# Mutations in a minibinder against an AraC effector-binding domain

The target is an AraC effector-binding domain-containing protein from Enterococcaceae.

Target sequence: MQLGEVIRVERPAFYVIGKEGKGLAEEGASWVPALWELATKDFEEIEFLVSDQKAEELEFWGLMSDGTNWLEPWQETGRYLAGVQVQTENFPPVGWVRWEMPAMTYLVVKTDEKNLTMMTEKMLMEVLPENNVQLSAAIQERYLPHFKEGEVELFFPVEPLATATVETVE

The binder is a helical minibinder of 67 residues.

Starting sequence: MEETDILRALRKKFKKIPNLTPEQKRELKILFFIIGIMIIKGVSEEAIYKKLERLYDLIEKIKKEQQ

Predicted starting complex, target first:
Amino acid sequence: MQLGEVIRVERPAFYVIGKEGKGLAEEGASWVPALWELATKDFEEIEFLVSDQKAEELEFWGLMSDGTNWLEPWQETGRYLAGVQVQTENFPPVGWVRWEMPAMTYLVVKTDEKNLTMMTEKMLMEVLPENNVQLSAAIQERYLPHFKEGEVELFFPVEPLATATVETVE
Amino acid sequence: MEETDILRALRKKFKKIPNLTPEQKRELKILFFIIGIMIIKGVSEEAIYKKLERLYDLIEKIKKEQQ
């Protein structure tokens, strides 16, 4: 997938095991990096969970959920999991957390650190509406082994656009 | 950035190593991937340099074992 390319992807449910944190949404830039430091420092503790996968098949994920409402976009507080996708339902070792991501449809875009904010705004304000979809859950981050430094895929969970919500408040 | 340049140089060294075992190749590939993520996610420079040093040491150890 090239930088800026948008694709629609349907995924089955999947599991990620990683280091979980929770904090104020506005302070995410201060507490999320520590989770990645812990996950990368201690990765050998969970490597056995992915030992049957080739290195080039590994997927690292930054998963996000609102601190209160499971998988909703961050509001006041956020939860974040810095981890690796696993193919098994095994329980994580002590100190690690497992998230089960439900089957969802996504719009996916590959971007980089420089364009992250701009691409996110473009997806939400232009691309999703143009495709008659709306965000159905928090945006998620995926890192693949062949990416250049700074590259990330943003996964926008989507559902059909709800055109009656404002007019039918009950 | 200096960290990115070091990683790129080590990647060139990695590609030149003959006769890697499947396990050595996997270990090195995972280390390269993890360090890349550490850089992207803004992990501390101290932690990144320690990981880079470990990667360098592993590459040199493997090369010496092949001599």

The target's site combines aromatic and aliphatic residues (W36, F43, L58, F60, Y143) with glutamates (E37, E47, E141, E149) and a loop running from P145 to G150. The binder lays helix 2 across it, with further contacts from helices 1 and 3. All structures and outcomes here come from computational prediction, and no affinity has been measured. Each design is made from, and compared with, the best design so far.

## Helix 2 and its flanking segments

The R26F/S44K variant probably binds less strongly than the starting design, according to the prediction. Binder R26, in helix 2, originally forms a salt bridge with target E47 and hydrogen bonds to the backbone of V50 and Q53. Binder S44, in the loop after that helix, hydrogen bonds to target E37. The variant cannot be placed reliably, so its new contacts are unknown, and it is discarded.

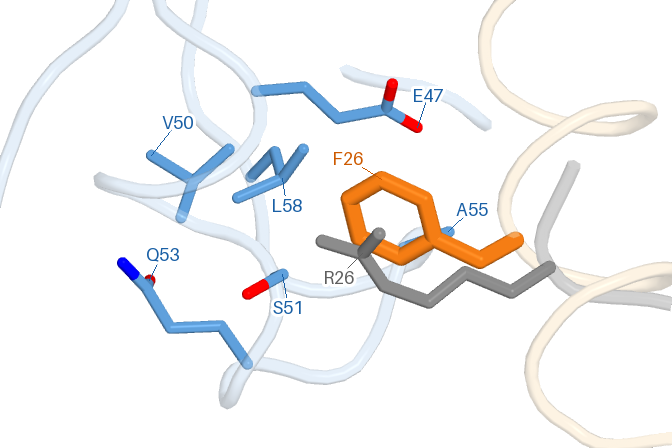
Binder R26F near target E47, V50 and Q53, with the old side chain in gray, the new one in orange and target residues in blue. Only one of the repeated predictions is pictured each time, with dashes for its possible hydrogen bonds; some don't hold up in repeat predictions, and the text doesn't count them.

With R26F and K41R included, the binder is expected to underperform the starting design. Binder K41, at the end of helix 2, lies against target W36 and Y143, hydrogen bonds to Y143 and pairs with E141. The modelled complex is again too uncertain to interpret. R26F is common to both designs, but neither isolates it, and the starting design stays.

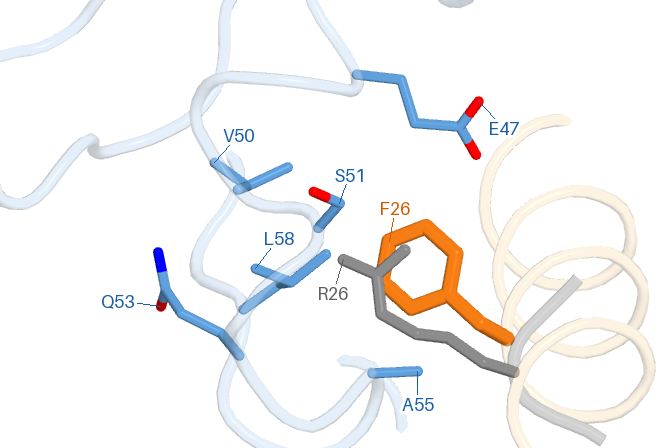
Binder R26F near target E47, S51, A55 and L58.

Carrying R11Q and K29E, the binder is predicted to attach much more firmly. In helix 1, Q11 gives up the salt bridge from R11 to target E149, and binder R8 takes over. In helix 2, E29 still touches target A55, but a salt bridge with target E56 becomes a close approach of like charges. These contacts do not explain the gain, and neither mutation can be credited alone. Both are carried forward.

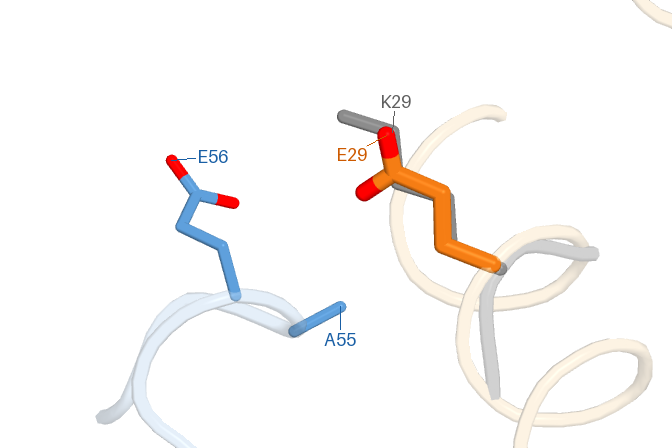
Binder K29E beside target A55 and E56.

Once G42Y and V43H are made, the binder is expected to grip far more loosely than the best design so far. In the binder's loop, G42 only grazes target P33, while V43 rests against target W36 and E37. No dependable arrangement emerges for the variant. The larger rings may crowd the turn, or the loop may need glycine's backbone freedom. The pair is dropped.

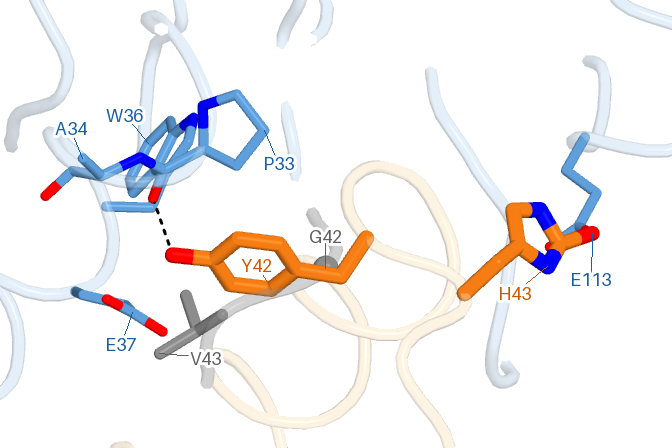
Binder G42Y and V43H near target P33, W36 and E37.

## The two ends of helix 2

The I40L variant is predicted to be an improved binder. Late in helix 2, leucine keeps isoleucine's contacts with target Y143 and G150 and exchanges E149 for E113. Binder S44 also gains a backbone hydrogen bond to target E37. Leucine branches farther from the backbone and generally suits helices better, which may help this end settle against the target. I40L is kept.

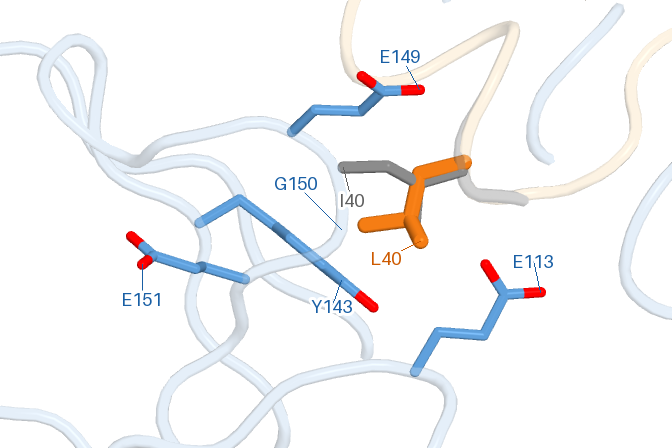
Binder I40L among target E113, Y143, E149 and G150.

Together, K41R and S44K greatly reduce predicted binding. Binder R41 retains target W36 and the salt bridge with E141 but loses hold of Y143. Binder K44 gives up serine's hydrogen bonding to target E37 and finds no lasting partner, so a nearby opposite charge does not guarantee a salt bridge. Either loss could contribute, and neither mutation is kept.

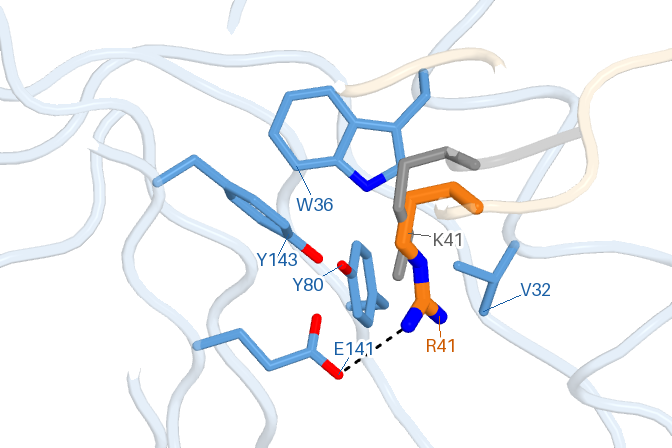
Binder K41R near target W36, E141 and Y143.

Made on the design that now carries L40, the R26F/K41R variant probably binds far less strongly in the model. Binder F26 lies against target E47, V50, S51, A55 and L58, but its ring can form neither arginine's salt bridge nor its hydrogen bonds. Binder R41 again loses target Y143. With polar contacts lost at both ends of the helix, the cause is unresolved, and the pair is dropped.

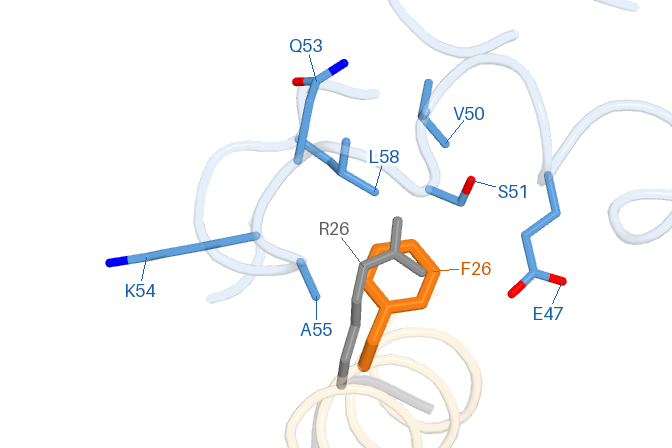
Binder R26F among target E47, V50, S51, A55 and L58.

With T4S and K41R included, the binder is expected to track the best design so far closely. In helix 1, serine preserves threonine's hydroxyl and its hydrogen bond to target E149. Here binder R41 reproduces lysine's contacts with target W36, E141 and Y143. Arginine can apparently fit, so the earlier declines may owe more to its partner mutations. The pair is not adopted.

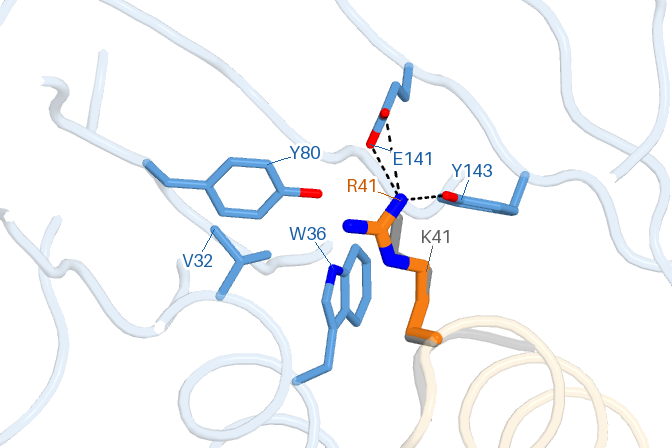
Binder K41R with target W36, Y80, E141 and Y143.

## The binding face of helix 2 and nearby helices

Carrying I34F and I62V, the binder is predicted to attach with about equal firmness. In mid-helix 2, F34 keeps target T40 and F43 and extends to F60. However, binder I37 loses target F60, and binder F33 loses target L58, so the larger ring may mainly redistribute packing. Position 62, in helix 3, makes no sustained target contact with either side chain. Neither mutation is retained.

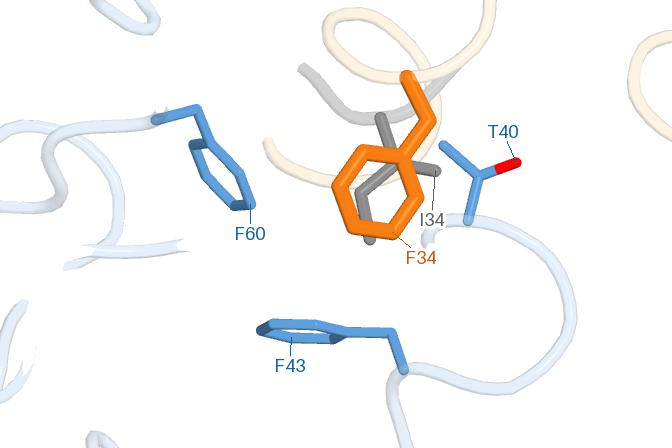
Binder I34F against target T40, F43 and F60.

Once T4S and R26F are made, the modelled grip is far looser than that of the best design so far. Binder S4 now only brushes target E149. Binder F26 again trades polar bonds for surface contact around target E47 and V50, and binder I37 loses target Y143. Since T4S appeared tolerated alongside K41R, R26F is the likelier cause. The pair is discarded.

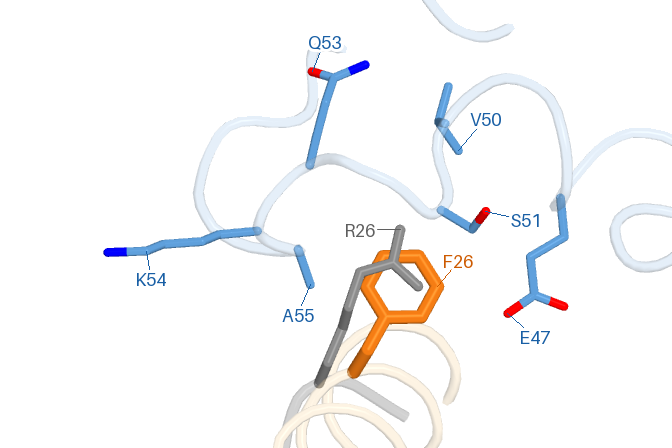
Binder R26F near target E47, V50, S51, K54 and A55.

The I34F/G36K variant is an improved binder by prediction. Binder F34 again spans target T40, F43 and F60. Where binder G36 had no persistent contact, K36 reaches from helix 2 to hydrogen bond with the backbone of target P145 and F147 and lie along E149. Binder K41 also gains a hydrogen bond to target Y80. Lysine's amino group suits exposed backbone carbonyls, and I34F with I62V gave no gain, so G36K plausibly drives the result, although it is not tested alone. Both mutations are carried forward.

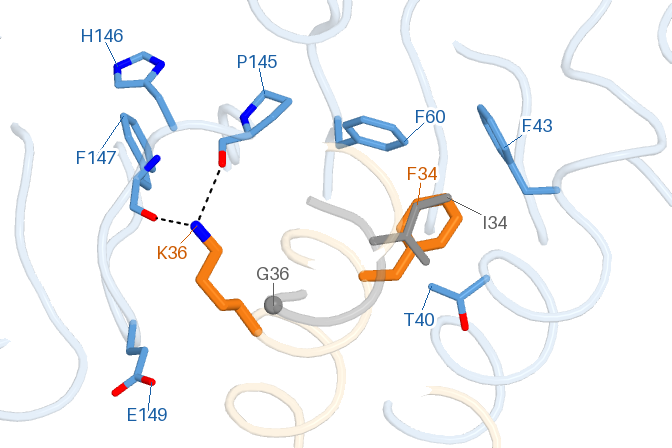
Binder I34F and G36K with target T40, F43, F60, P145, F147 and E149.

On its own, R26F sharply reduces predicted binding. Binder F26 touches target E47, A55 and L58, but the salt bridge and the hydrogen bonds to the backbone of V50 and Q53 disappear. Farther along the helix, binder K41 loses its hydrogen bonds to target Y80 and Y143. Every design containing R26F has fared worse, suggesting that a ring cannot replace arginine where a carboxylate and backbone carbonyls need partners. R26 stays.

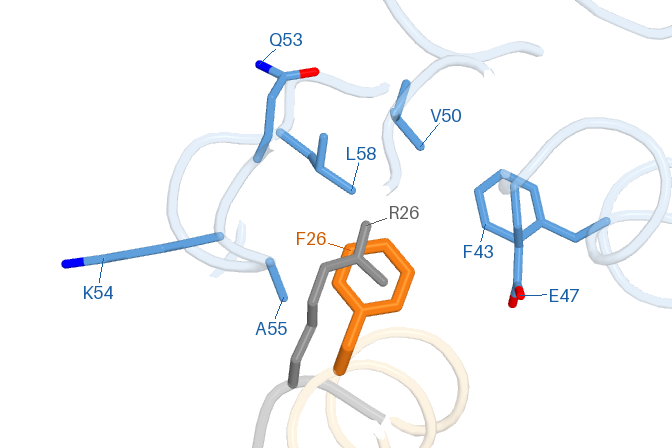
Binder R26F near target E47, V50, Q53, A55 and L58.

## Around target T40 and F60

The K51M variant probably binds less strongly, as computed. From helix 3, binder K51 rests against target T40 and hydrogen bonds to its backbone. Methionine preserves the packing but has no amino group to donate that bond, a likely reason for the decline. Binder K36 also loses its bond to target P145, and binder K41 its bond to target Y80. Lysine is retained.

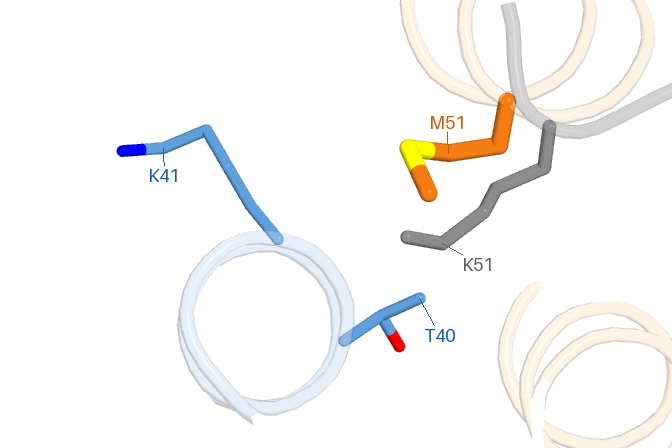
Binder K51M beside target T40 and K41.

With F33A included, the binder is expected to perform much like the best design so far. In helix 2, alanine still touches target F60 and P145 but no longer reaches Y143 or L144. Meanwhile, binder F34 gains target W36 and A39, and binder I37 regains target F60. This repacking may offset the missing ring, and it shows why a well-packed residue need not be essential. F33A is not adopted.

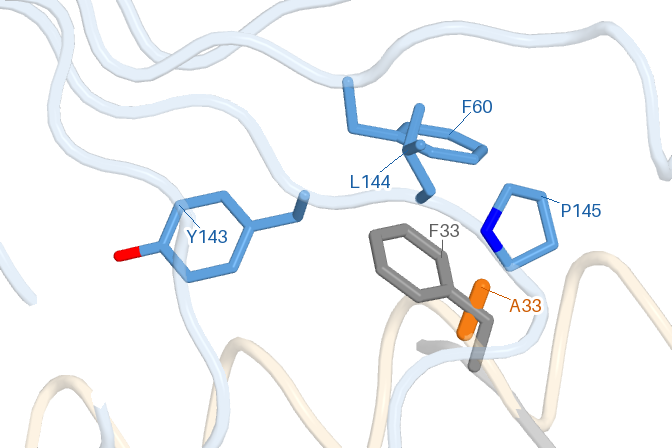
Binder F33A near target F60, Y143, L144 and P145.

## Around target E149 and G150

Carrying L7Q, the binder is predicted to attach less firmly. In helix 1, Q7 makes fuller contact with target E149 than leucine did, but the salt bridge from binder R8 to E149 is lost. The new contact may be a poor exchange for that ion pair, or removing leucine may disturb the binder's own packing. L7 stays.

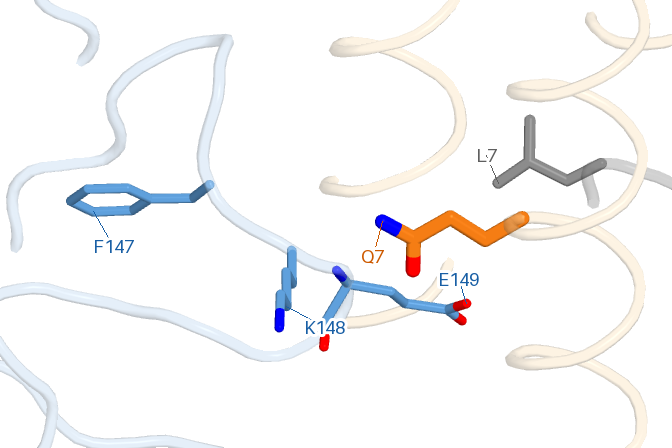
Binder L7Q near target F147, K148 and E149.

Once T4S is made alone, the binder is expected to grip about as tightly as the best design so far. Binder T4 only skims target E149 in this design, whereas S4 hydrogen bonds to it, and binder I39 also comes into contact with E149. A bond at this edge may be worth little because water competes for the same groups. T4 is retained.

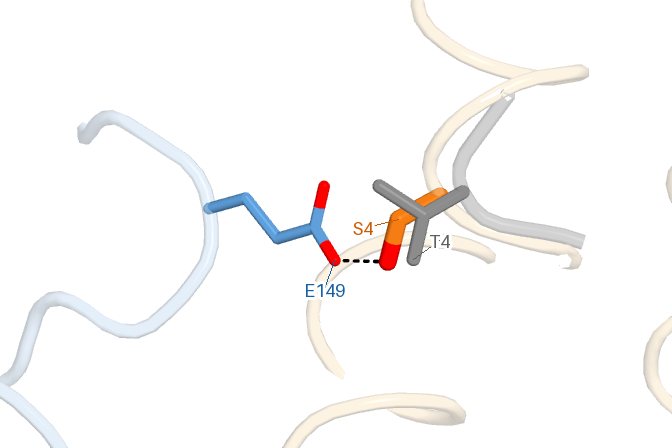
Binder T4S beside target E149.

The L40M variant is predicted to be an equivalent binder. Methionine keeps leucine's contacts with target E113, Y143 and G150 and also reaches V152. Its greater flexibility may offset the extra contact, since a mobile side chain costs more to fix in place. L40 is retained.

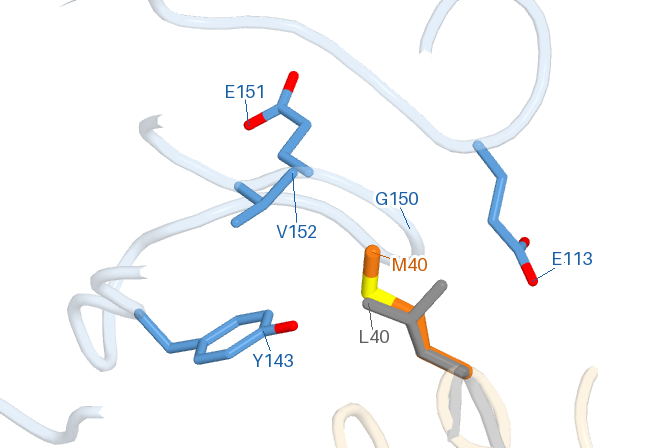
Binder L40M among target E113, Y143, G150 and V152.

## The whole interface

The best design overall carries R11Q, K29E, I34F, G36K and I40L. It is predicted to bind far better than the starting design, with a confidently modelled interface.

Final sequence: MEETDILRALQKKFKKIPNLTPEQKRELEILFFFIKIMILKGVSEEAIYKKLERLYDLIEKIKKEQQ

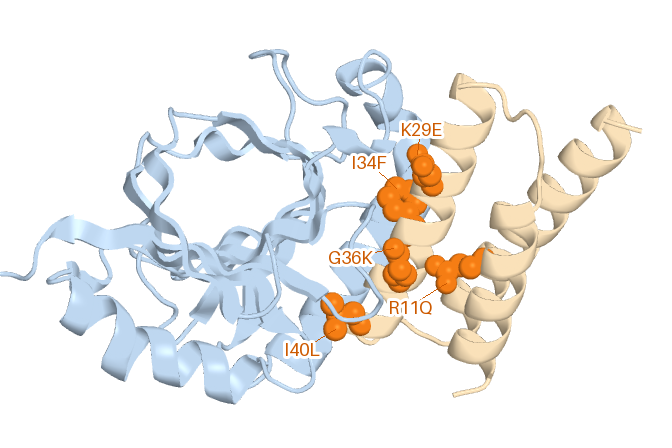
The final complex, with the target in pale blue, the binder in pale orange and side chains that differ from the start as orange spheres.

The predictions favor a binder whose helix 2 has a nonpolar face bordered by positively charged hydrogen-bond donors. Binder I30, F34, I37 and M38 cover target W36, T40, F43, L58, F60 and Y143, although only position 34 among them was varied. Binder position 40 does well with leucine or methionine, and position 33 tolerates alanine.

The best-supported preference is arginine at binder position 26, facing target E47 and the backbone of V50 and Q53. The predictions also favor binder K51 for the backbone of target T40 and, less directly, binder K36 for the backbone of target P145 and F147. Binder position 41 accommodates lysine, or in some settings arginine, near target E141 and Y143. Binder Q11 and E29 are favored as a pair, with R8 bridging to target E149.

The predictions argue against replacing the donors at binder positions 26 and 51 with nonpolar side chains, against glutamine at position 7, and against rings at positions 42 and 43 together. Lysine at position 44 is suspect, though never isolated. Across these designs, added surface contact generally does not make up for a lost polar bond.